A binder at this site on the molybdopterin synthase sulfur carrier subunit, from the FCB group, had to cover small and hydrophobic side chains, accommodate the charges among them, and engage a glycine-ended tail offering mostly backbone.

Target: MKLRVLFFAACREITGTRELEIEVADGSNVGDLRRDLGERFPALKRMGSALSAAVNADYCGDSVVLVEGDEVSFLPPVSGG

Starting antibody Fv: VH: QVQLVQSGAEVKKPGSSVKVSCKASGGSINKLTISWVRQAPGQGLEWMGWIVPIVDIANYAQKFQGRVIITADESSNTAYMELNSLKSEDTAVYYCAKVKSAGVDDDKGSLYSVLDIWGQGTMVTVSS VL: DIVLTQTPLSLPVSLGDQASISCRSSQSVLDFFGNNRLHWYLQKPGQSPKLLIYKASNRESGVPDRFSGSGSGTDFTLKISRVEAEDLGVYFCSQADDDLRFTFGAGTKLELK

Predicted structure:
Amino acid sequence: MKLRVLFFAACREITGTRELEIEVADGSNVGDLRRDLGERFPALKRMGSALSAAVNADYCGDSVVLVEGDEVSFLPPVSGG
Amino acid sequence: QVQLVQSGAEVKKPGSSVKVSCKASGGSINKLTISWVRQAPGQGLEWMGWIVPIVDIANYAQKFQGRVIITADESSNTAYMELNSLKSEDTAVYYCAKVKSAGVDDDKGSLYSVLDIWGQGTMVTVSS
Amino acid sequence: DIVLTQTPLSLPVSLGDQASISCRSSQSVLDFFGNNRLHWYLQKPGQSPKLLIYKASNRESGVPDRFSGSGSGTDFTLKISRVEAEDLGVYFCSQADDDLRFTFGAGTKLELK
Repeated sequence: MKLRVLFFAACREITGTRELEIEVADGSNVGDLRRDLGERFPALKRMGSALSAAVNADYCGDSVVLVEGDEVSFLPPVSGG
Repeated sequence: QVQLVQSGAEVKKPGSSVKVSCKASGGSINKLTISWVRQAPGQGLEWMGWIVPIVDIANYAQKFQGRVIITADESSNTAYMELNSLKSEDTAVYYCAKVKSAGVDDDKGSLYSVLDIWGQGTMVTVSS
Repeated sequence: DIVLTQTPLSLPVSLGDQASISCRSSQSVLDFFGNNRLHWYLQKPGQSPKLLIYKASNRESGVPDRFSGSGSGTDFTLKISRVEAEDLGVYFCSQADDDLRFTFGAGTKLELK
């Protein structure tokens, strides 16, 4: 399935782009996508679980299952205390 | 819960440099994004840049590009802002602050960002 | 580059007065989902700024309900229904872009007559 991925702040600097279209296996979740991006971009891998994710502008955990055409956004660690 | 504690006031001569520290407590600095903001006496707030310590990536406001270096040290849990080639107009209180994006802690969010935890500020005076 | 223009720059009041502070953005601060990325901070004398209102109208935890924010797009207002002594200080409007670059208004000083 194809996904639209957005990168903000440090994530945009790491990837060199605001936006990337990526293909993942059907039934993949946010954690699977995070892992795939980390293999392609080592500094995203270094962020690990500190890398924040949102699906269609809703912040989410790694267990959220993705569907065709979803927009996934990644941000540096910005969680409130 | 997270707190940011800054180094003490400094008096500097024109042409010198200053390095202000910002120590995090109540959490690892590698889980934060830290912004630096300054305020000249009687003036408004001026954003200088941010750092993401876990990947050691910094970004600077255009006005400060080439003069400011923002760094972090995981072992001391401390971020730093160094401003070089000081002038009298650099006399200001310098703040570090934690970035928070709304919705990170709830089920509904939009992608917007605020500075929710601020250090106490560090006065830097540049005079002959 | 977004410019945030606050008016007035100084607002003298008596305790118990209503207060109204304006912030105008040079460009719309609406995001893709229709949320206004316009926020308000209060800096009390001798203190660091504190977040007061986020997304134009939402009070941060612990902020009294005498504070209210309104507006959309480019024109925003912060109101205090009954000014108390603890409300004195400088109010800043602010926004951050998609790369976490912050912009602040020049500030409005709320002070006693």

All structures and effects here were computed, and none was confirmed by experiment. Numbering runs sequentially along each chain, and residues without a heavy-chain or light-chain label are the target's.

The first variant changed heavy-chain Trp50 to Ile and light-chain Asp99 to Glu. The tryptophan had covered Ala9 and Ala10, while the aspartate had bonded to the Ala9 backbone and formed salt bridges with Arg12 and Arg18. Predicted binding was greatly reduced. No reliable pose emerged, leaving the blame unassigned.

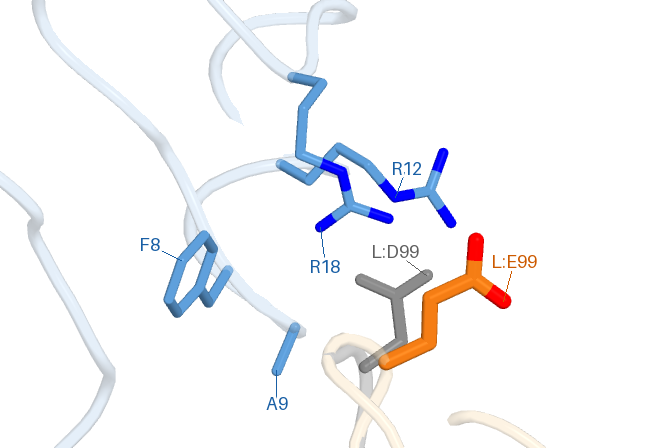
Light-chain Asp99 (gray) to Glu (orange), overlaid on the parent pose, with target Ala9, Arg12 and Arg18 in blue. Only one of the repeated predictions is pictured each time, with dashes for its possible hydrogen bonds; the text counts only contacts that most of the models share.

Light-chain Asp99 to Thr altered that arginine-paired position alone, and the predicted effect was strongly negative. Threonine merely rested against Arg12. Neighboring light-chain Asp98 picked up Ala9 and Arg12, but apparently could not replace a carboxylate serving both arginines.

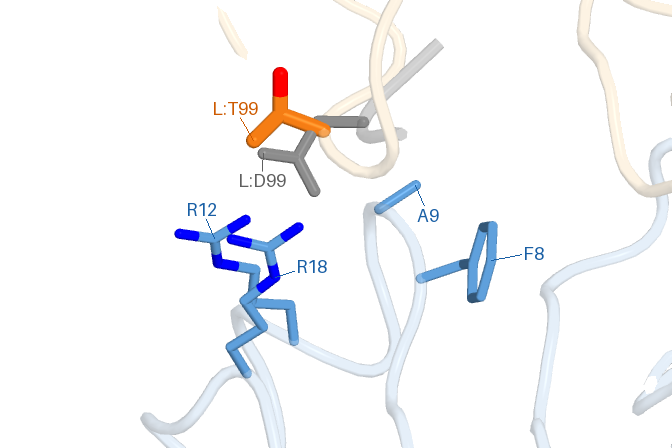
Light-chain Asp99 to Thr, beside Ala9, Arg12 and Arg18.

Heavy-chain Val52 to Ile was paired with heavy-chain Lys100 to Arg. The valine had sat against Ala10, Pro76 and Pro77, the lysine against Gly80. This variant was expected to be a much weaker binder. Crowding was conceivable, but without a dependable model the cause stayed open.

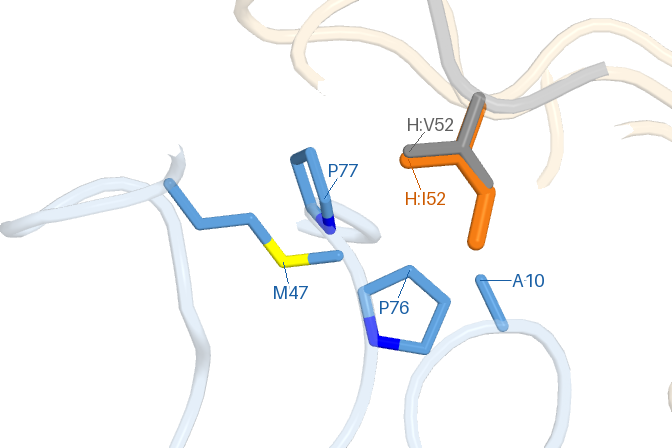
Heavy-chain Val52 to Ile, overlaid on the parent pose near Ala10, Pro76 and Pro77.

Heavy-chain Leu32 to Phe enlarged a residue that had only grazed Pro77. The mutation was predicted to be harmful. The ring made marginal contact with Pro77 and Ser79, and although heavy-chain Lys98 gained a hydrogen bond to Ser79, heavy-chain Ser101 lost its backbone bond to Val78. The bulk may have shifted the target's tail.

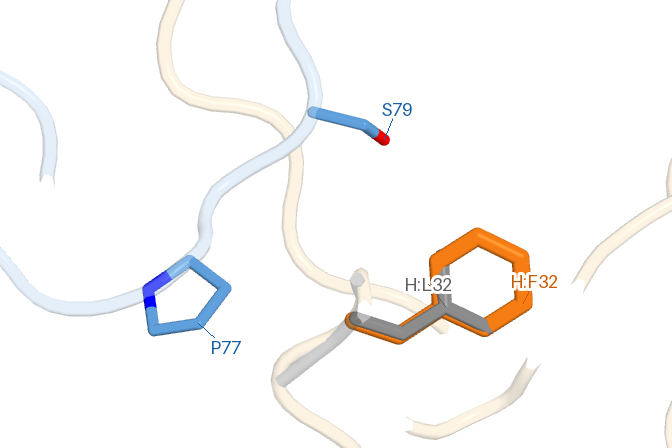
Heavy-chain Leu32 to Phe, near Pro77 and Ser79.

Next came heavy-chain Ile57 to Val with heavy-chain Val104 to Glu. The isoleucine had lain across Ala10, Glu13 and Ile14, and the valine against Tyr59. Predicted binding was reduced. The shorter residue kept all three helix partners, whereas the glutamate found no stable contact. Lost packing on Tyr59 was plausibly responsible, though the mutations were not separated.

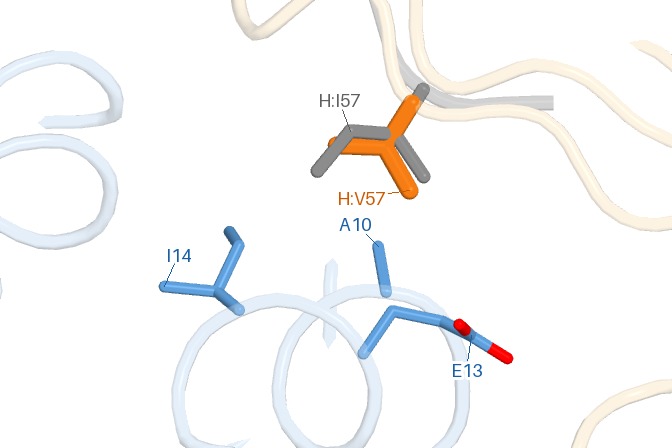
Heavy-chain Ile57 to Val, against Ala10, Glu13 and Ile14.

Heavy-chain Leu111 to Val shortened a CDR-H3 side chain that had spanned Phe8, Tyr59 and Leu75. The predicted effect was negative. Valine reached only Leu75, and the backbone bond from heavy-chain Ser101 to Val78 disappeared, suggesting that leucine helped seat this version of the loop.

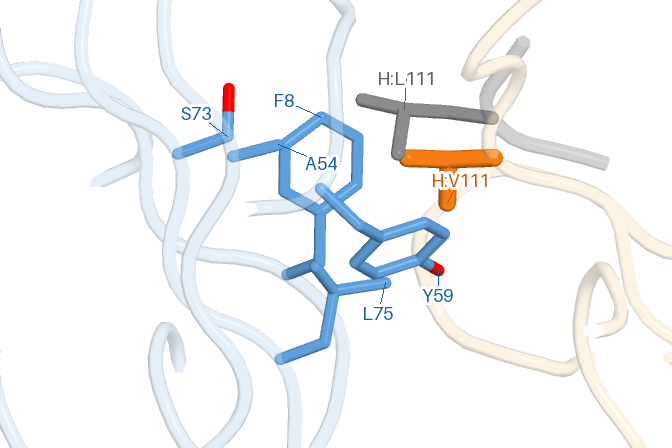
Heavy-chain Leu111 to Val, facing Phe8, Tyr59 and Leu75.

Heavy-chain Ile57 to Tyr put a ring where the isoleucine had met Ala10, Glu13 and Ile14. Predicted binding fell sharply. Tyrosine hydrogen-bonded to Glu13 but left the other two, and heavy-chain Asn59 lost its own bond to Glu13. The ring was probably too large to nestle against the helix.

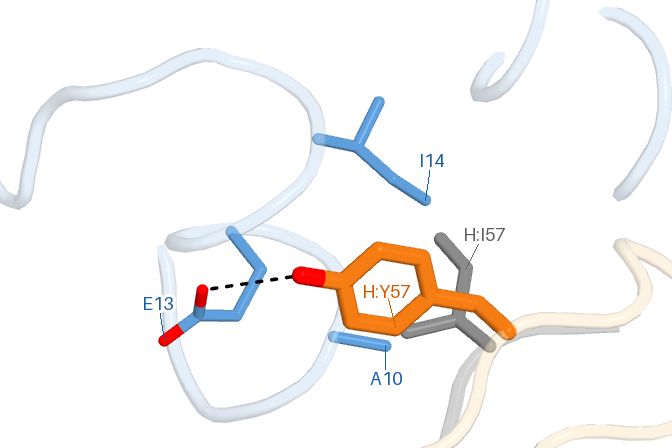
Heavy-chain Ile57 to Tyr, beside Ala10, Glu13 and Ile14.

Another variant combined heavy-chain Ser101 to Phe with light-chain Asp99 to Glu. The serine had touched Tyr59 and backbone-bonded to Val78; the aspartate had held Ala9 and both arginines. The pair was predicted to be very harmful. Phenylalanine added Phe8 and Leu75 contacts but gave up the backbone bond. Glutamate kept Arg12, lost Ala9 and Arg18, and approached the like-charged Glu13. Either mutation could have been costly.

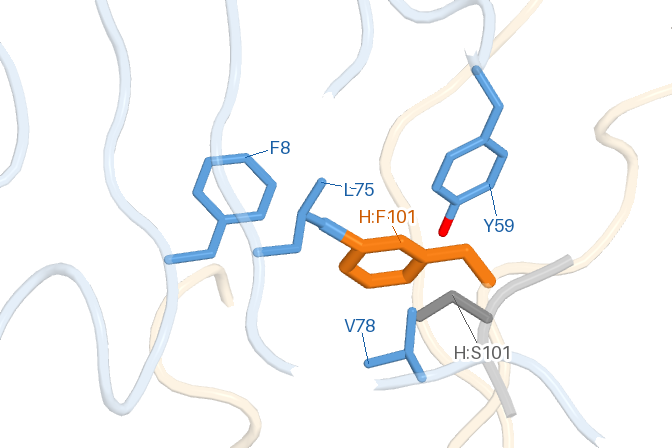
Heavy-chain Ser101 to Phe, among Phe8, Tyr59, Leu75 and Val78.

Heavy-chain Leu111 to Asn replaced the hydrophobic contact with Phe8, Tyr59 and Leu75 by an amide. A weaker binder was expected. Asparagine scarcely reached Leu75, and heavy-chain Ser101 left Tyr59, so in this setting nothing seemed to compensate for the lost packing.

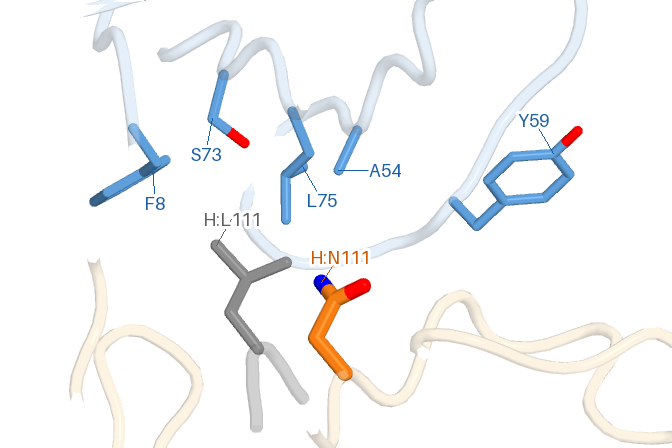
Heavy-chain Leu111 to Asn, near Phe8, Tyr59 and Leu75.

With heavy-chain Ile54 to Met, at a position that had leaned on Arg46 and Met47, predicted binding was reduced. Methionine kept Met47 and traded Arg46 for Ala50. The branched, less flexible isoleucine may have fitted this helix better.

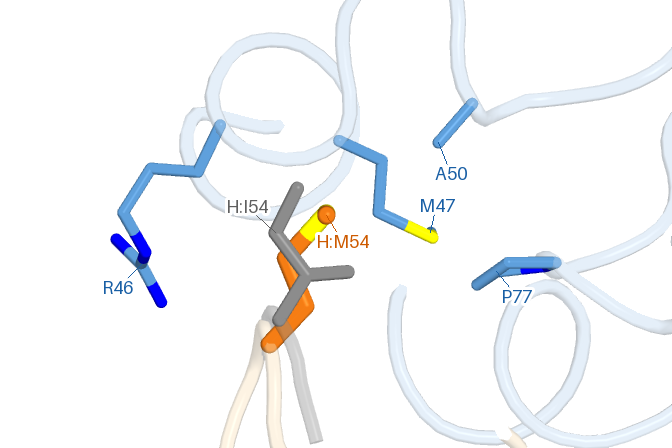
Heavy-chain Ile54 to Met, beside Arg46, Met47 and Ala50.

Light-chain Asp99 to Tyr exchanged the partner of Arg12 and Arg18 for an aromatic residue. The predicted effect was large and negative. Tyrosine lay against Ala9, Arg12 and Glu13 and hydrogen-bonded to the last, but both salt bridges vanished. As with threonine, the missing charge was the likely cause.

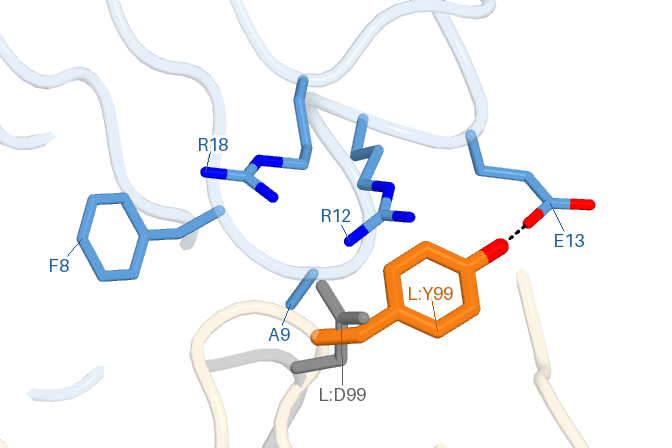
Light-chain Asp99 to Tyr, among Ala9, Arg12, Glu13 and Arg18.

Light-chain Phe33 to Ile removed a ring that had covered Asn56 and Ala57, and was predicted to be harmful. Isoleucine only brushed Ala57, presumably lacking the breadth to cover this loop.

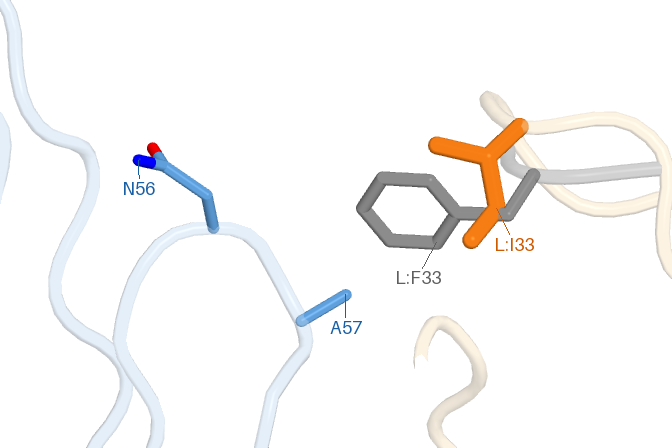
Light-chain Phe33 to Ile, near Asn56 and Ala57.

Heavy-chain Leu111 to Tyr offered a ring in place of the leucine on Phe8, Tyr59 and Leu75. Predicted binding declined. Despite its size, tyrosine contacted only Leu75, and heavy-chain Ser101 again left Tyr59, suggesting a poor fit.

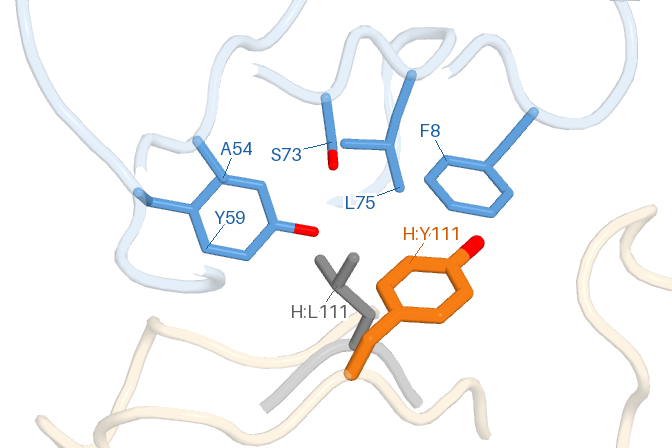
Heavy-chain Leu111 to Tyr, facing Phe8, Tyr59 and Leu75.

Heavy-chain Ser101 to Asp was combined with light-chain Asp98 to Glu. The serine had engaged Tyr59 and Val78, while the aspartate had skimmed Phe8, Ala9 and Arg18. Predicted binding was improved, and this variant replaced the starting design as the parent sequence. Heavy-chain Asp101 kept the Val78 backbone bond and added a hydrogen bond to Tyr59; light-chain Glu98 settled against Phe8. Heavy-chain Asp107 also backbone-bonded to Tyr59, heavy-chain Lys108 formed a salt bridge with Asp58, and heavy-chain Leu111 left Tyr59. This polar network may explain the gain, though neither mutation was tested alone.

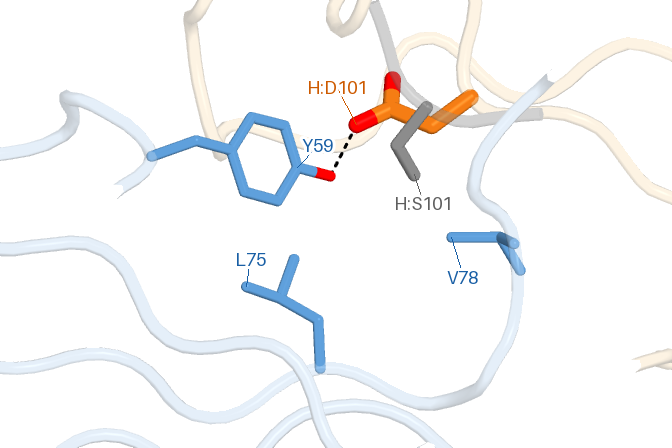
Heavy-chain Ser101 to Asp, beside Tyr59, Leu75 and Val78.

Heavy-chain Leu111 to Asn was then made in this parent, where leucine touched Phe8 and Leu75. It was predicted to be helpful and was kept. Asparagine made only faint contacts with Phe8, Tyr59 and Leu75. Elsewhere, heavy-chain Val2, Val52 and Lys98 gained packing on Gly81, Pro76 and Gly80, respectively, while backbone bonds to Pro77 and Tyr59 were lost. The contacts did not clearly explain the reversal; perhaps the two preceding mutations had made leucine dispensable.

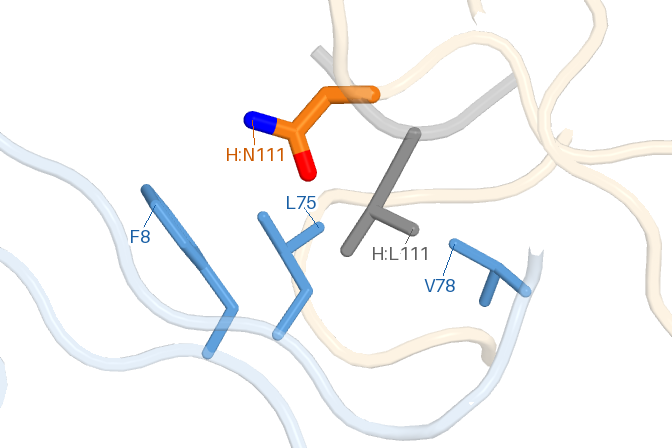
Heavy-chain Leu111 to Asn, near Phe8, Leu75 and Val78.

The best design therefore carried heavy-chain Ser101 to Asp, heavy-chain Leu111 to Asn and light-chain Asp98 to Glu. It had a confidently modelled interface and was expected to bind more strongly than the starting antibody.

Final sequence: VH: QVQLVQSGAEVKKPGSSVKVSCKASGGSINKLTISWVRQAPGQGLEWMGWIVPIVDIANYAQKFQGRVIITADESSNTAYMELNSLKSEDTAVYYCAKVKDAGVDDDKGSNYSVLDIWGQGTMVTVSS VL: DIVLTQTPLSLPVSLGDQASISCRSSQSVLDFFGNNRLHWYLQKPGQSPKLLIYKASNRESGVPDRFSGSGSGTDFTLKISRVEAEDLGVYFCSQADEDLRFTFGAGTKLELK

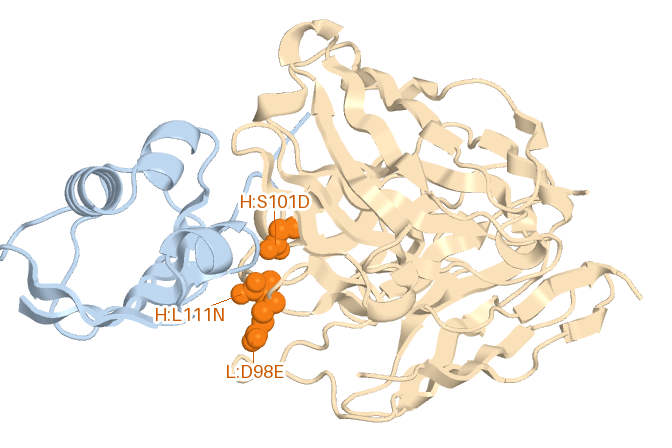
The final complex, with the target pale blue, the binder pale orange and the mutated side chains as orange spheres.

Overall, the predictions favored aspartate at light-chain 99 for Arg12 and Arg18, branched aliphatic residues at heavy-chain 54 and 57 against the helices, and an aromatic ring at light-chain 33 over Ala57. Heavy-chain Trp50, Val52 and Val104 supplied further packing, though none was tested singly. At heavy-chain 101 they favored a short polar residue bonding to Tyr59 and the Val78 backbone, with aspartate accompanied by light-chain Glu98. Heavy-chain 111 preferred leucine in the original setting and asparagine once that pair was present. They disfavored neutralizing light-chain 99 or introducing rings at heavy-chain 32, 57 or 111.